# Minibinder variants against a Xanthomonas DUF4224 domain-containing protein

A tryptophan in a loop near the target's C-terminus marked this site, along with helical leucine, phenylalanine and valine residues and several glutamates. The target was a DUF4224 domain-containing protein from Xanthomonas, possibly a single domain of it, and the binder was a helical minibinder of 94 residues. All structures and effects on binding came from a computer model's assessment of the interface, and none was measured.

Target sequence: MPQLCLSRDEIAELCRSPQRARQARFLQQNGIRHYLDAYGWPVVLRSAVEPTEKQKPAIPEWKSNKAP

Starting design: SPLASPAEIENMQQTLRINMALYRIYRRYYKRLAASPGAGSPAGRRIIARLKRVMGAFMERQRFWRRLIRANGATPQDDGAEEEEADWRRIAAS

The two are predicted to dock like this:
Amino acid sequence: MPQLCLSRDEIAELCRSPQRARQARFLQQNGIRHYLDAYGWPVVLRSAVEPTEKQKPAIPEWKSNKAP
Amino acid sequence: SPLASPAEIENMQQTLRINMALYRIYRRYYKRLAASPGAGSPAGRRIIARLKRVMGAFMERQRFWRRLIRANGATPQDDGAEEEEADWRRIAAS
């Protein structure tokens, strides 16, 4: 299996930035669970981005307030 | 309101981009494992099958968000989507 966490390169690709502050802001704004290490670099478990069959709501909070 | 605001549409576009990036991230893992020794073993086949299920779920999410964006009168901002979908069809069929 792949490592438990996304690599720093994967987080940079996901967030479209190499800068840790922009990465953290992107993850927060998009509701992606993460932690910050002692130096402010995001740590993202793969479980935070992988769908689960039992527990995955499909719609973000902003969409549920406006859902048809 | 029956139609999403411009800000809500931008959030949909961002969600689509996230799922496209996740597909690419997981595609790289799939390619590495599929090319590795032991990919044909029972354990290797289980891991590869799981990765394909995850990739398929990201692709289905992309399809959902494209439909929603279009339903609200906008064009999905998804450069490269046609090539990625064709690539996914080849992987899914393998």
């Amino acid at each position: 299996m792949p490592q438990l966490c996304l690599s720093r390169d994967e987080i940079a690709e996901l967030c479209r930035s190499p800068q840790r502050a922009r990465q953290a802001r992107f993850l927060q704004q998009n509701g992606i669970r993460h932690y910050l290490d002692a130096y402010g670099w995001p740590v993202v478990l793969r479980s935070a981005v992988e769908p689960t069959e039992k527990q995955k709501p499909a719609i973000p909070e902003w969409k549920s307030n406006k859902a048809p | 309101s029956p139609l999403a605001s411009p800000a809500e549409i931008e959030n949909m576009q961002q969600t689509l981009r996230i799922n496209m990036a996740l597909y690419r991230i997981y595609r790289r893992y799939y390619k590495r494992l599929a090319a590795s020794p032991g990919a044909g073993s029972p354990a290797g086949r289980r891991i590869i099958a799981r990765l394909k299920r995850v990739m398929g779920a990201f692709m289905e999410r992309q399809r959902f968000w494209r439909r929603l964006i279009r339903a609200n009168g906008a064009t999905p901002q998804d450069d490269g989507a046609e090539e990625e979908e064709a690539d996914w069809r080849r992987i899914a069929a393998s």

Each variant was made from the running best, initially the starting design, and compared with it.

1. Arg17Lys+Ala21Glu replaced two residues on binder helix 1: an arginine near the target's Arg16 and an alanine against its Leu14. Predicted affinity declined from the running best. Lys17 barely reached Arg16, Glu21 met Leu14 but lay near target Glu13, and binder Gln14 lost contact with target Phe26. An acid between a leucine and another acid was plausibly unfavorable, though neither substitution was tested alone.

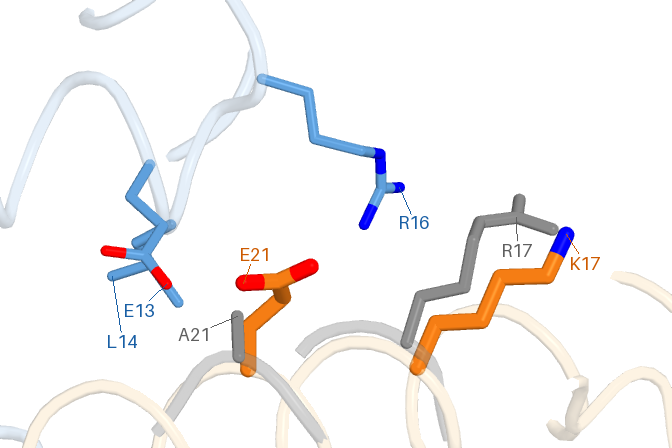
Arg17Lys+Ala21Glu, with old side chains in gray, new ones in orange, and target Glu13, Leu14 and Arg16 in blue. Here and below, any dashes link polar atoms that lie close in one sampled model; the text goes by what most predictions agree on, which may be fewer bonds.

2. Phe58His changed a helix 2 ring that rested on target Val49 and Pro51. It appeared to impair binding in the model. Histidine kept the Pro51 contact and hydrogen-bonded to the Val49 backbone, which probably did not repay the lost hydrophobic packing.

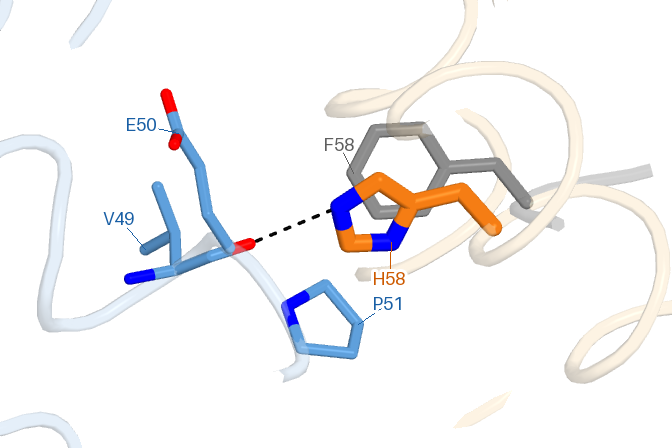
Phe58His with target Val49, Glu50 and Pro51.

3. Arg50Ile replaced a helix 2 arginine that touched target Met1 and formed a salt bridge with target Glu50. The binder's predicted hold loosened. Isoleucine only grazed Met1. Losing the charge pair was the likely cost, even though binder Arg24 gained one with target Glu13.

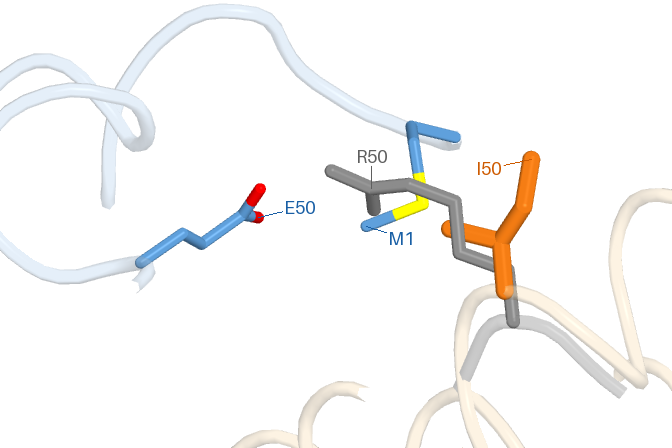
Arg50Ile with target Met1 and Glu50.

4. Glu8Gln altered a helix 1 glutamate that lay against target Lys66 in a salt bridge. The change was computed to be neutral for binding. Glutamine gave up the bridge and just brushed target Trp62, suggesting that this pairing near the target's end contributed little.

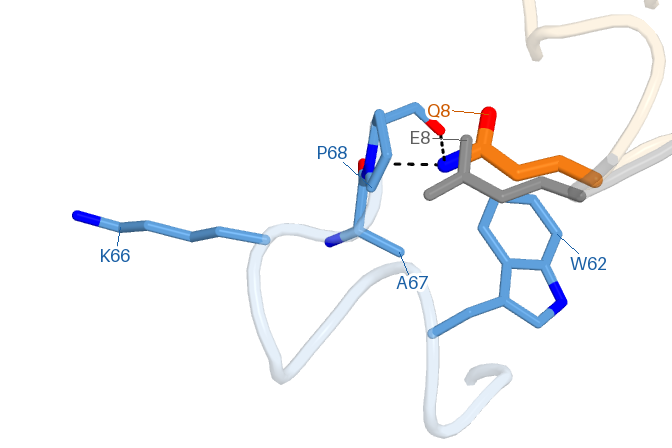
Glu8Gln with target Trp62 and Lys66.

5. Tyr26Glu replaced a helix 1 tyrosine that packed against target Glu50 and hydrogen-bonded to it. Predicted affinity fell far below the running best. The binder could not be placed reliably, so no new contacts could be read. Exchanging the ring for a negative charge beside a glutamate was a plausible cause.

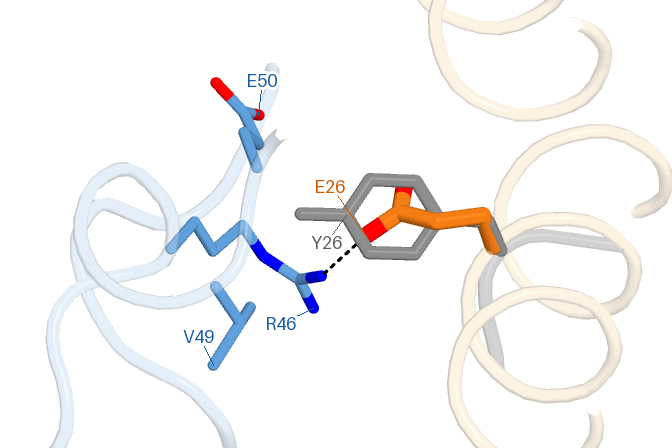
Tyr26Glu with target Arg46, Val49 and Glu50.

6. Ile18Trp+Val54Asn changed a helix 1 isoleucine lying on target Phe26 and Asn30, and a helix 2 valine on target Glu50. The pair appeared to impair modelled binding severely. Trp18 reached target Leu14, Phe26, Ile32 and Val49, while Asn54 stayed on Glu50. Binder Phe58 lost target Val49, and binder Trp65 gained target Ile59. The bulky indole may have crowded the hydrophobic patch, but its effect could not be separated from the asparagine's.

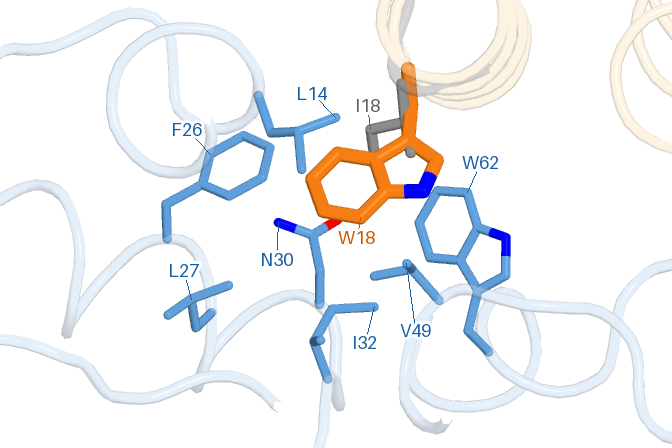
Ile18Trp with target Leu14, Phe26, Asn30, Ile32 and Val49.

7. Arg61Ile replaced a helix 2 arginine that leaned on target Pro51. The predicted hold was unchanged. Isoleucine kept that contact, which apparently needed no charge, while binder Asn11 came away from target Trp62.

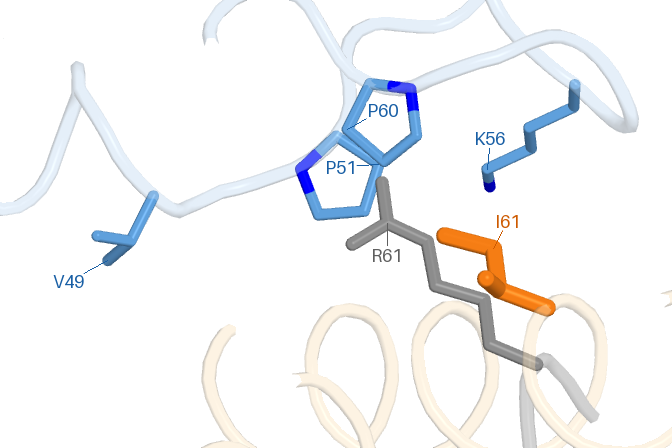
Arg61Ile with target Val49, Pro51, Lys56 and Pro60.

8. Asn11Glu put an acid on helix 1 where asparagine touched target Trp62. The change was neutral for predicted binding. Glu11 still met Trp62, binder Arg24 paired with target Glu13, and binder Tyr29 lost its hydrogen bond to target Arg46. These differences may have been minor or may have cancelled.

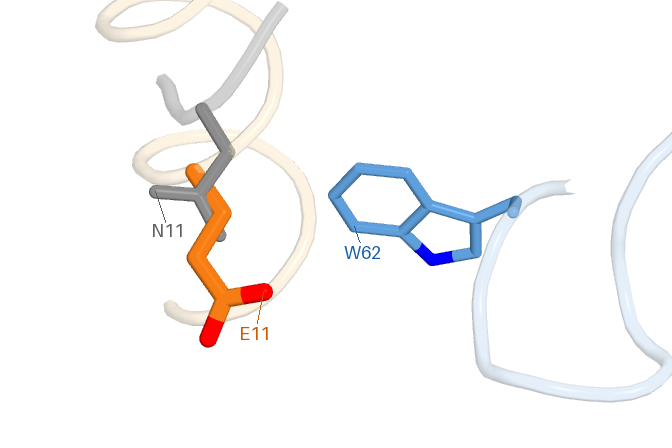
Asn11Glu with target Trp62.

9. Asp87Glu lengthened a helix 3 acid that had no lasting contact with the target. Computed affinity showed no departure from the running best. Glutamate likewise stayed out of the interface, which probably explained the result.

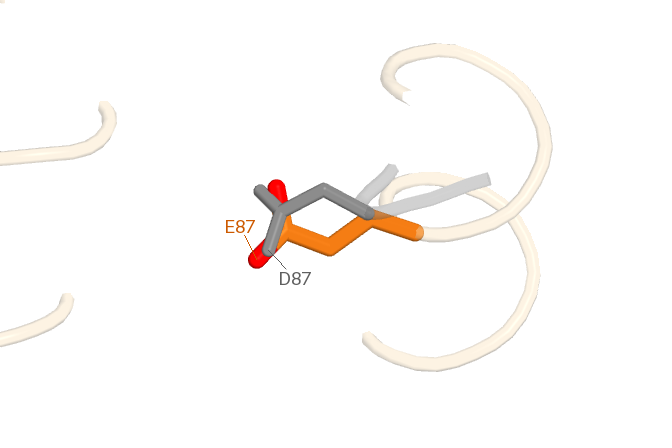
Asp87Glu, with no target residue near enough to be drawn.

10. Gln14Thr shortened a helix 1 residue that lay against target Phe26 and Asn30. It appeared to improve binding in the model and was carried forward. Threonine kept only the Phe26 contact. A compact, branched side chain may have fitted that ring with less loss of flexibility, though the contacts alone did not explain the gain.

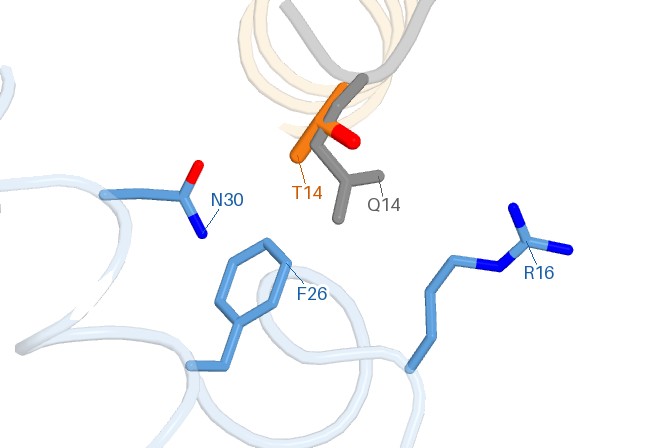
Gln14Thr with target Arg16, Phe26 and Asn30.

11. Leu22Met replaced a helix 1 leucine seated on target Leu14 and Val49. The predicted hold loosened greatly. Methionine kept both contacts and also reached target Leu6, while binder Tyr26 lost a hydrogen bond it had been making to target Arg46. The patch probably suited leucine's branched shape better than a longer, flexible chain.

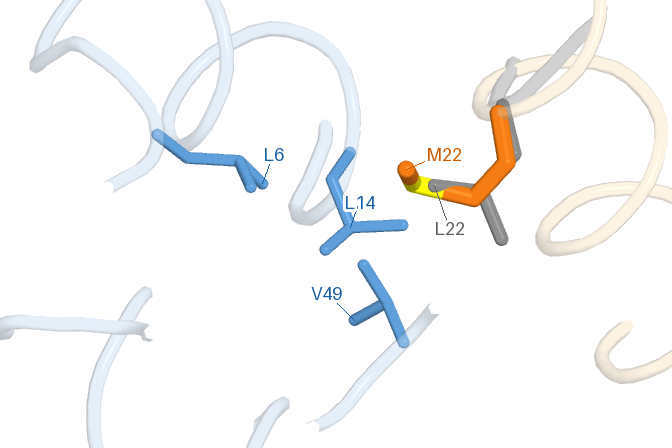
Leu22Met with target Leu6, Leu14 and Val49.

12. Arg50Lys exchanged the arginine paired with target Glu50 for another basic residue. The change was predicted to be neutral. Lysine kept the salt bridge that isoleucine had lost, suggesting that charge was what mattered. The bond from binder Tyr26 to target Arg46 disappeared here too, so its loss was unlikely to explain variant 11.

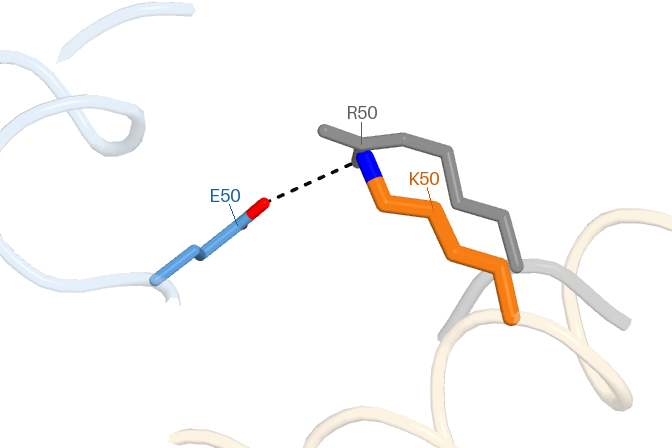
Arg50Lys with target Glu50.

13. Glu60Gln+Trp65Tyr changed two helix 2 residues: a glutamate without a stable target contact and a tryptophan resting on target Pro60. Predicted affinity improved, and this variant became the running best. The binder shifted, with Gln60 still unengaged and Tyr65 lightly touching target Trp62. The smaller ring or the removed charge may have allowed better seating, but neither was isolated.

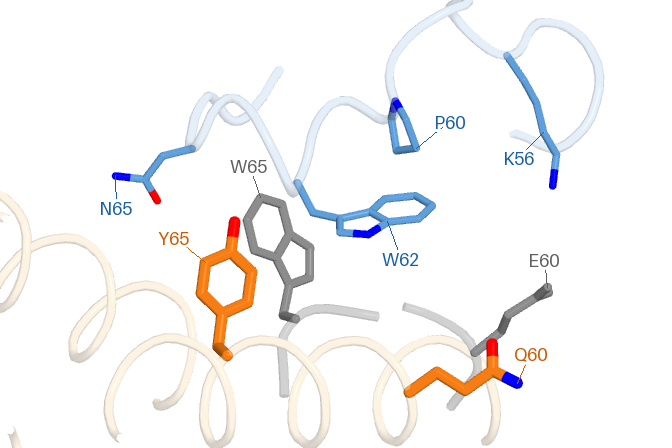
Glu60Gln+Trp65Tyr with target Lys56, Pro60, Trp62 and Asn65.

14. Tyr26Thr put a small hydroxyl-bearing residue in place of the tyrosine that lay on target Glu50 and hydrogen-bonded to it. It appeared to impair modelled binding sharply. Threonine made no lasting contact, the binder moved, and its Tyr29 lost both packing and a hydrogen bond with target Glu10. Binder Ile47 and Phe64 newly met target Pro2 and Ala58, respectively. Together with variant 5, this suggested that tyrosine's ring and reach helped anchor the binder.

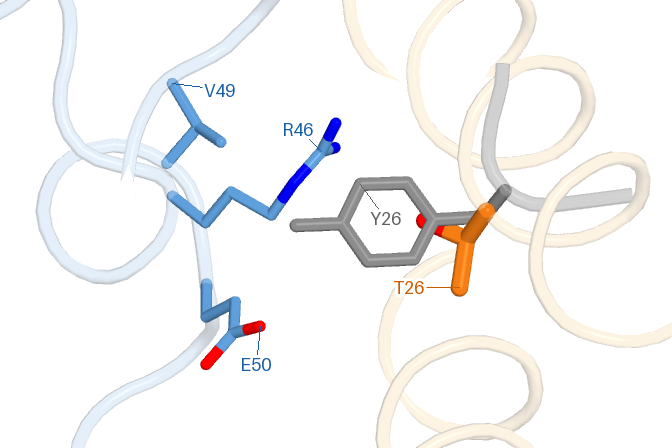
Tyr26Thr with target Arg46, Val49 and Glu50.

15. Arg17His replaced the binder arginine near target Arg16. The predicted hold tightened, and the substitution was kept. The binder resettled, with histidine packing against Arg16 and hydrogen-bonding both to it and to the backbone of target Leu14. A largely neutral ring probably relieved a repulsion that the lysine of variant 1, still positive, was less suited to remove.

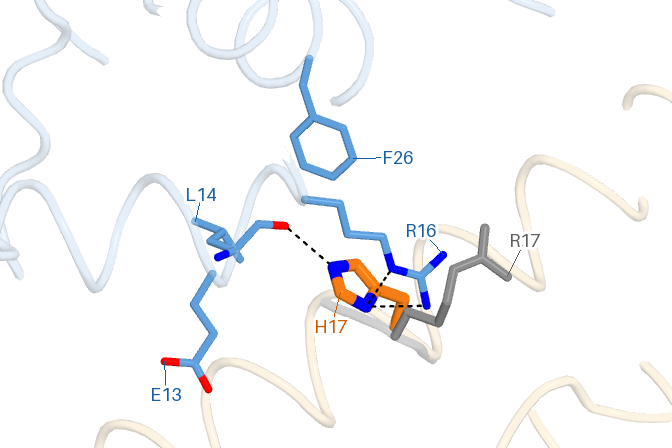
Arg17His with target Glu13, Leu14, Arg16 and Phe26.

16. Thr15Gln lengthened a helix 1 residue that had no regular partner on the target. The change was neutral for computed binding. Glutamine hydrogen-bonded to target Asn30, perhaps merely replacing bonds that both had made with water.

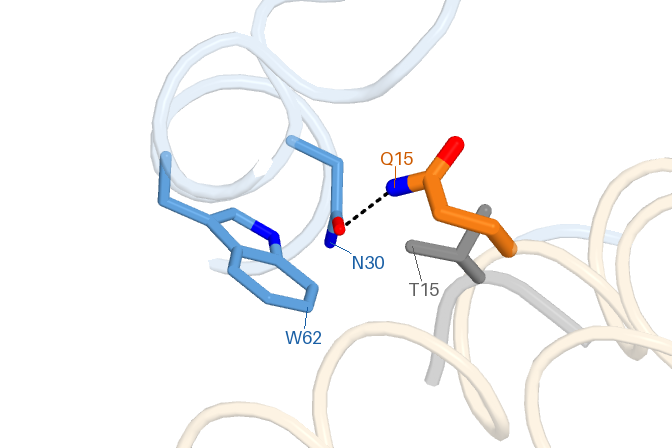
Thr15Gln with target Asn30 and Trp62.

17. Thr15Gly+Arg61Val changed the same threonine and an arginine that now only skimmed target Val49 and Pro51. Predicted affinity stayed level with the running best. The binder shifted, with Gly15 grazing target Lys63, and Val61 grazing target Ala58, Pro60 and Lys63. Such glancing loop contacts seemed to count for little.

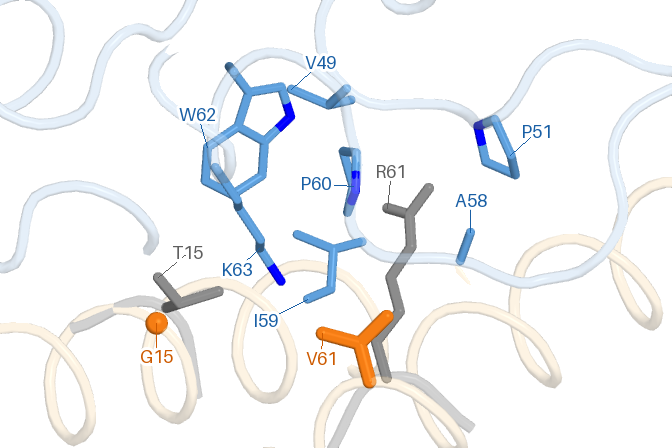
Thr15Gly+Arg61Val with target Val49, Pro51, Ala58, Pro60 and Lys63.

18. Asn11Ala trimmed an asparagine that by then had no consistent target contact. It appeared to have no effect on modelled binding. Alanine made no stable contact either. Binder His17 lost its hydrogen bond to target Arg16, suggesting that histidine's benefit did not rest on that bond alone.

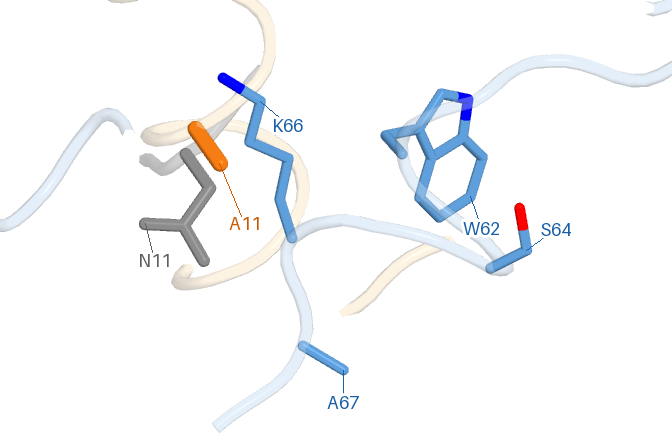
Asn11Ala with target Trp62, Ser64, Lys66 and Ala67.

19. Ile47Tyr enlarged a helix 2 residue that had touched target Met1 in the starting design but no longer did so reliably. The predicted hold was unchanged. Tyrosine restored the contact, but a probably mobile chain end seemed to offer little support.

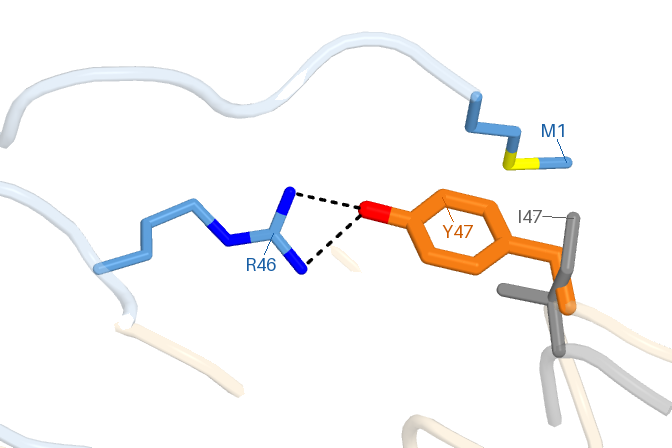
Ile47Tyr with target Met1 and Arg46.

The best design overall was variant 15, which carried Gln14Thr+Arg17His+Glu60Gln+Trp65Tyr. It was predicted to bind far better than the starting design, with a confidently modelled interface.

Final design: SPLASPAEIENMQTTLHINMALYRIYRRYYKRLAASPGAGSPAGRRIIARLKRVMGAFMQRQRFYRRLIRANGATPQDDGAEEEEADWRRIAAS

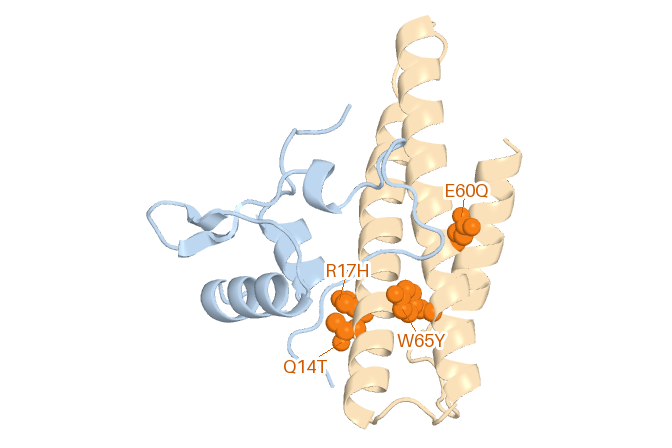
The final complex, with the target in pale blue, the binder in pale orange and the side chains of Gln14Thr+Arg17His+Glu60Gln+Trp65Tyr as orange spheres.

The predictions favored a closely fitted hydrophobic center, with binder Ile18, Ala21, Leu22 and Phe58 covering target Leu14, Phe26, Val49 and Pro51. Target Glu50 was best served by tyrosine at binder position 26 and a positive residue at binder position 50. Binder Arg28 and Tyr29 engaged target Glu13 and Glu10, respectively, but were never varied. At the rim, the model preferred a compact Thr14 against target Phe26 and His17 beside target Arg16. Binder Tyr65 lay on target Pro60 and Trp62 in the final complex, although its benefit was seen only together with Gln60.

The substitutions tried at binder positions 8, 11, 15, 47, 61 and 87 made little predicted difference. On the binder, the predictions argued against replacing Tyr26 with a smaller residue, lengthening Leu22, making Phe58 polar or removing the charge at position 50. Less certainly, because they came in pairs, they also disfavored an acid at 21, extra bulk at 18 and a polar residue at 54.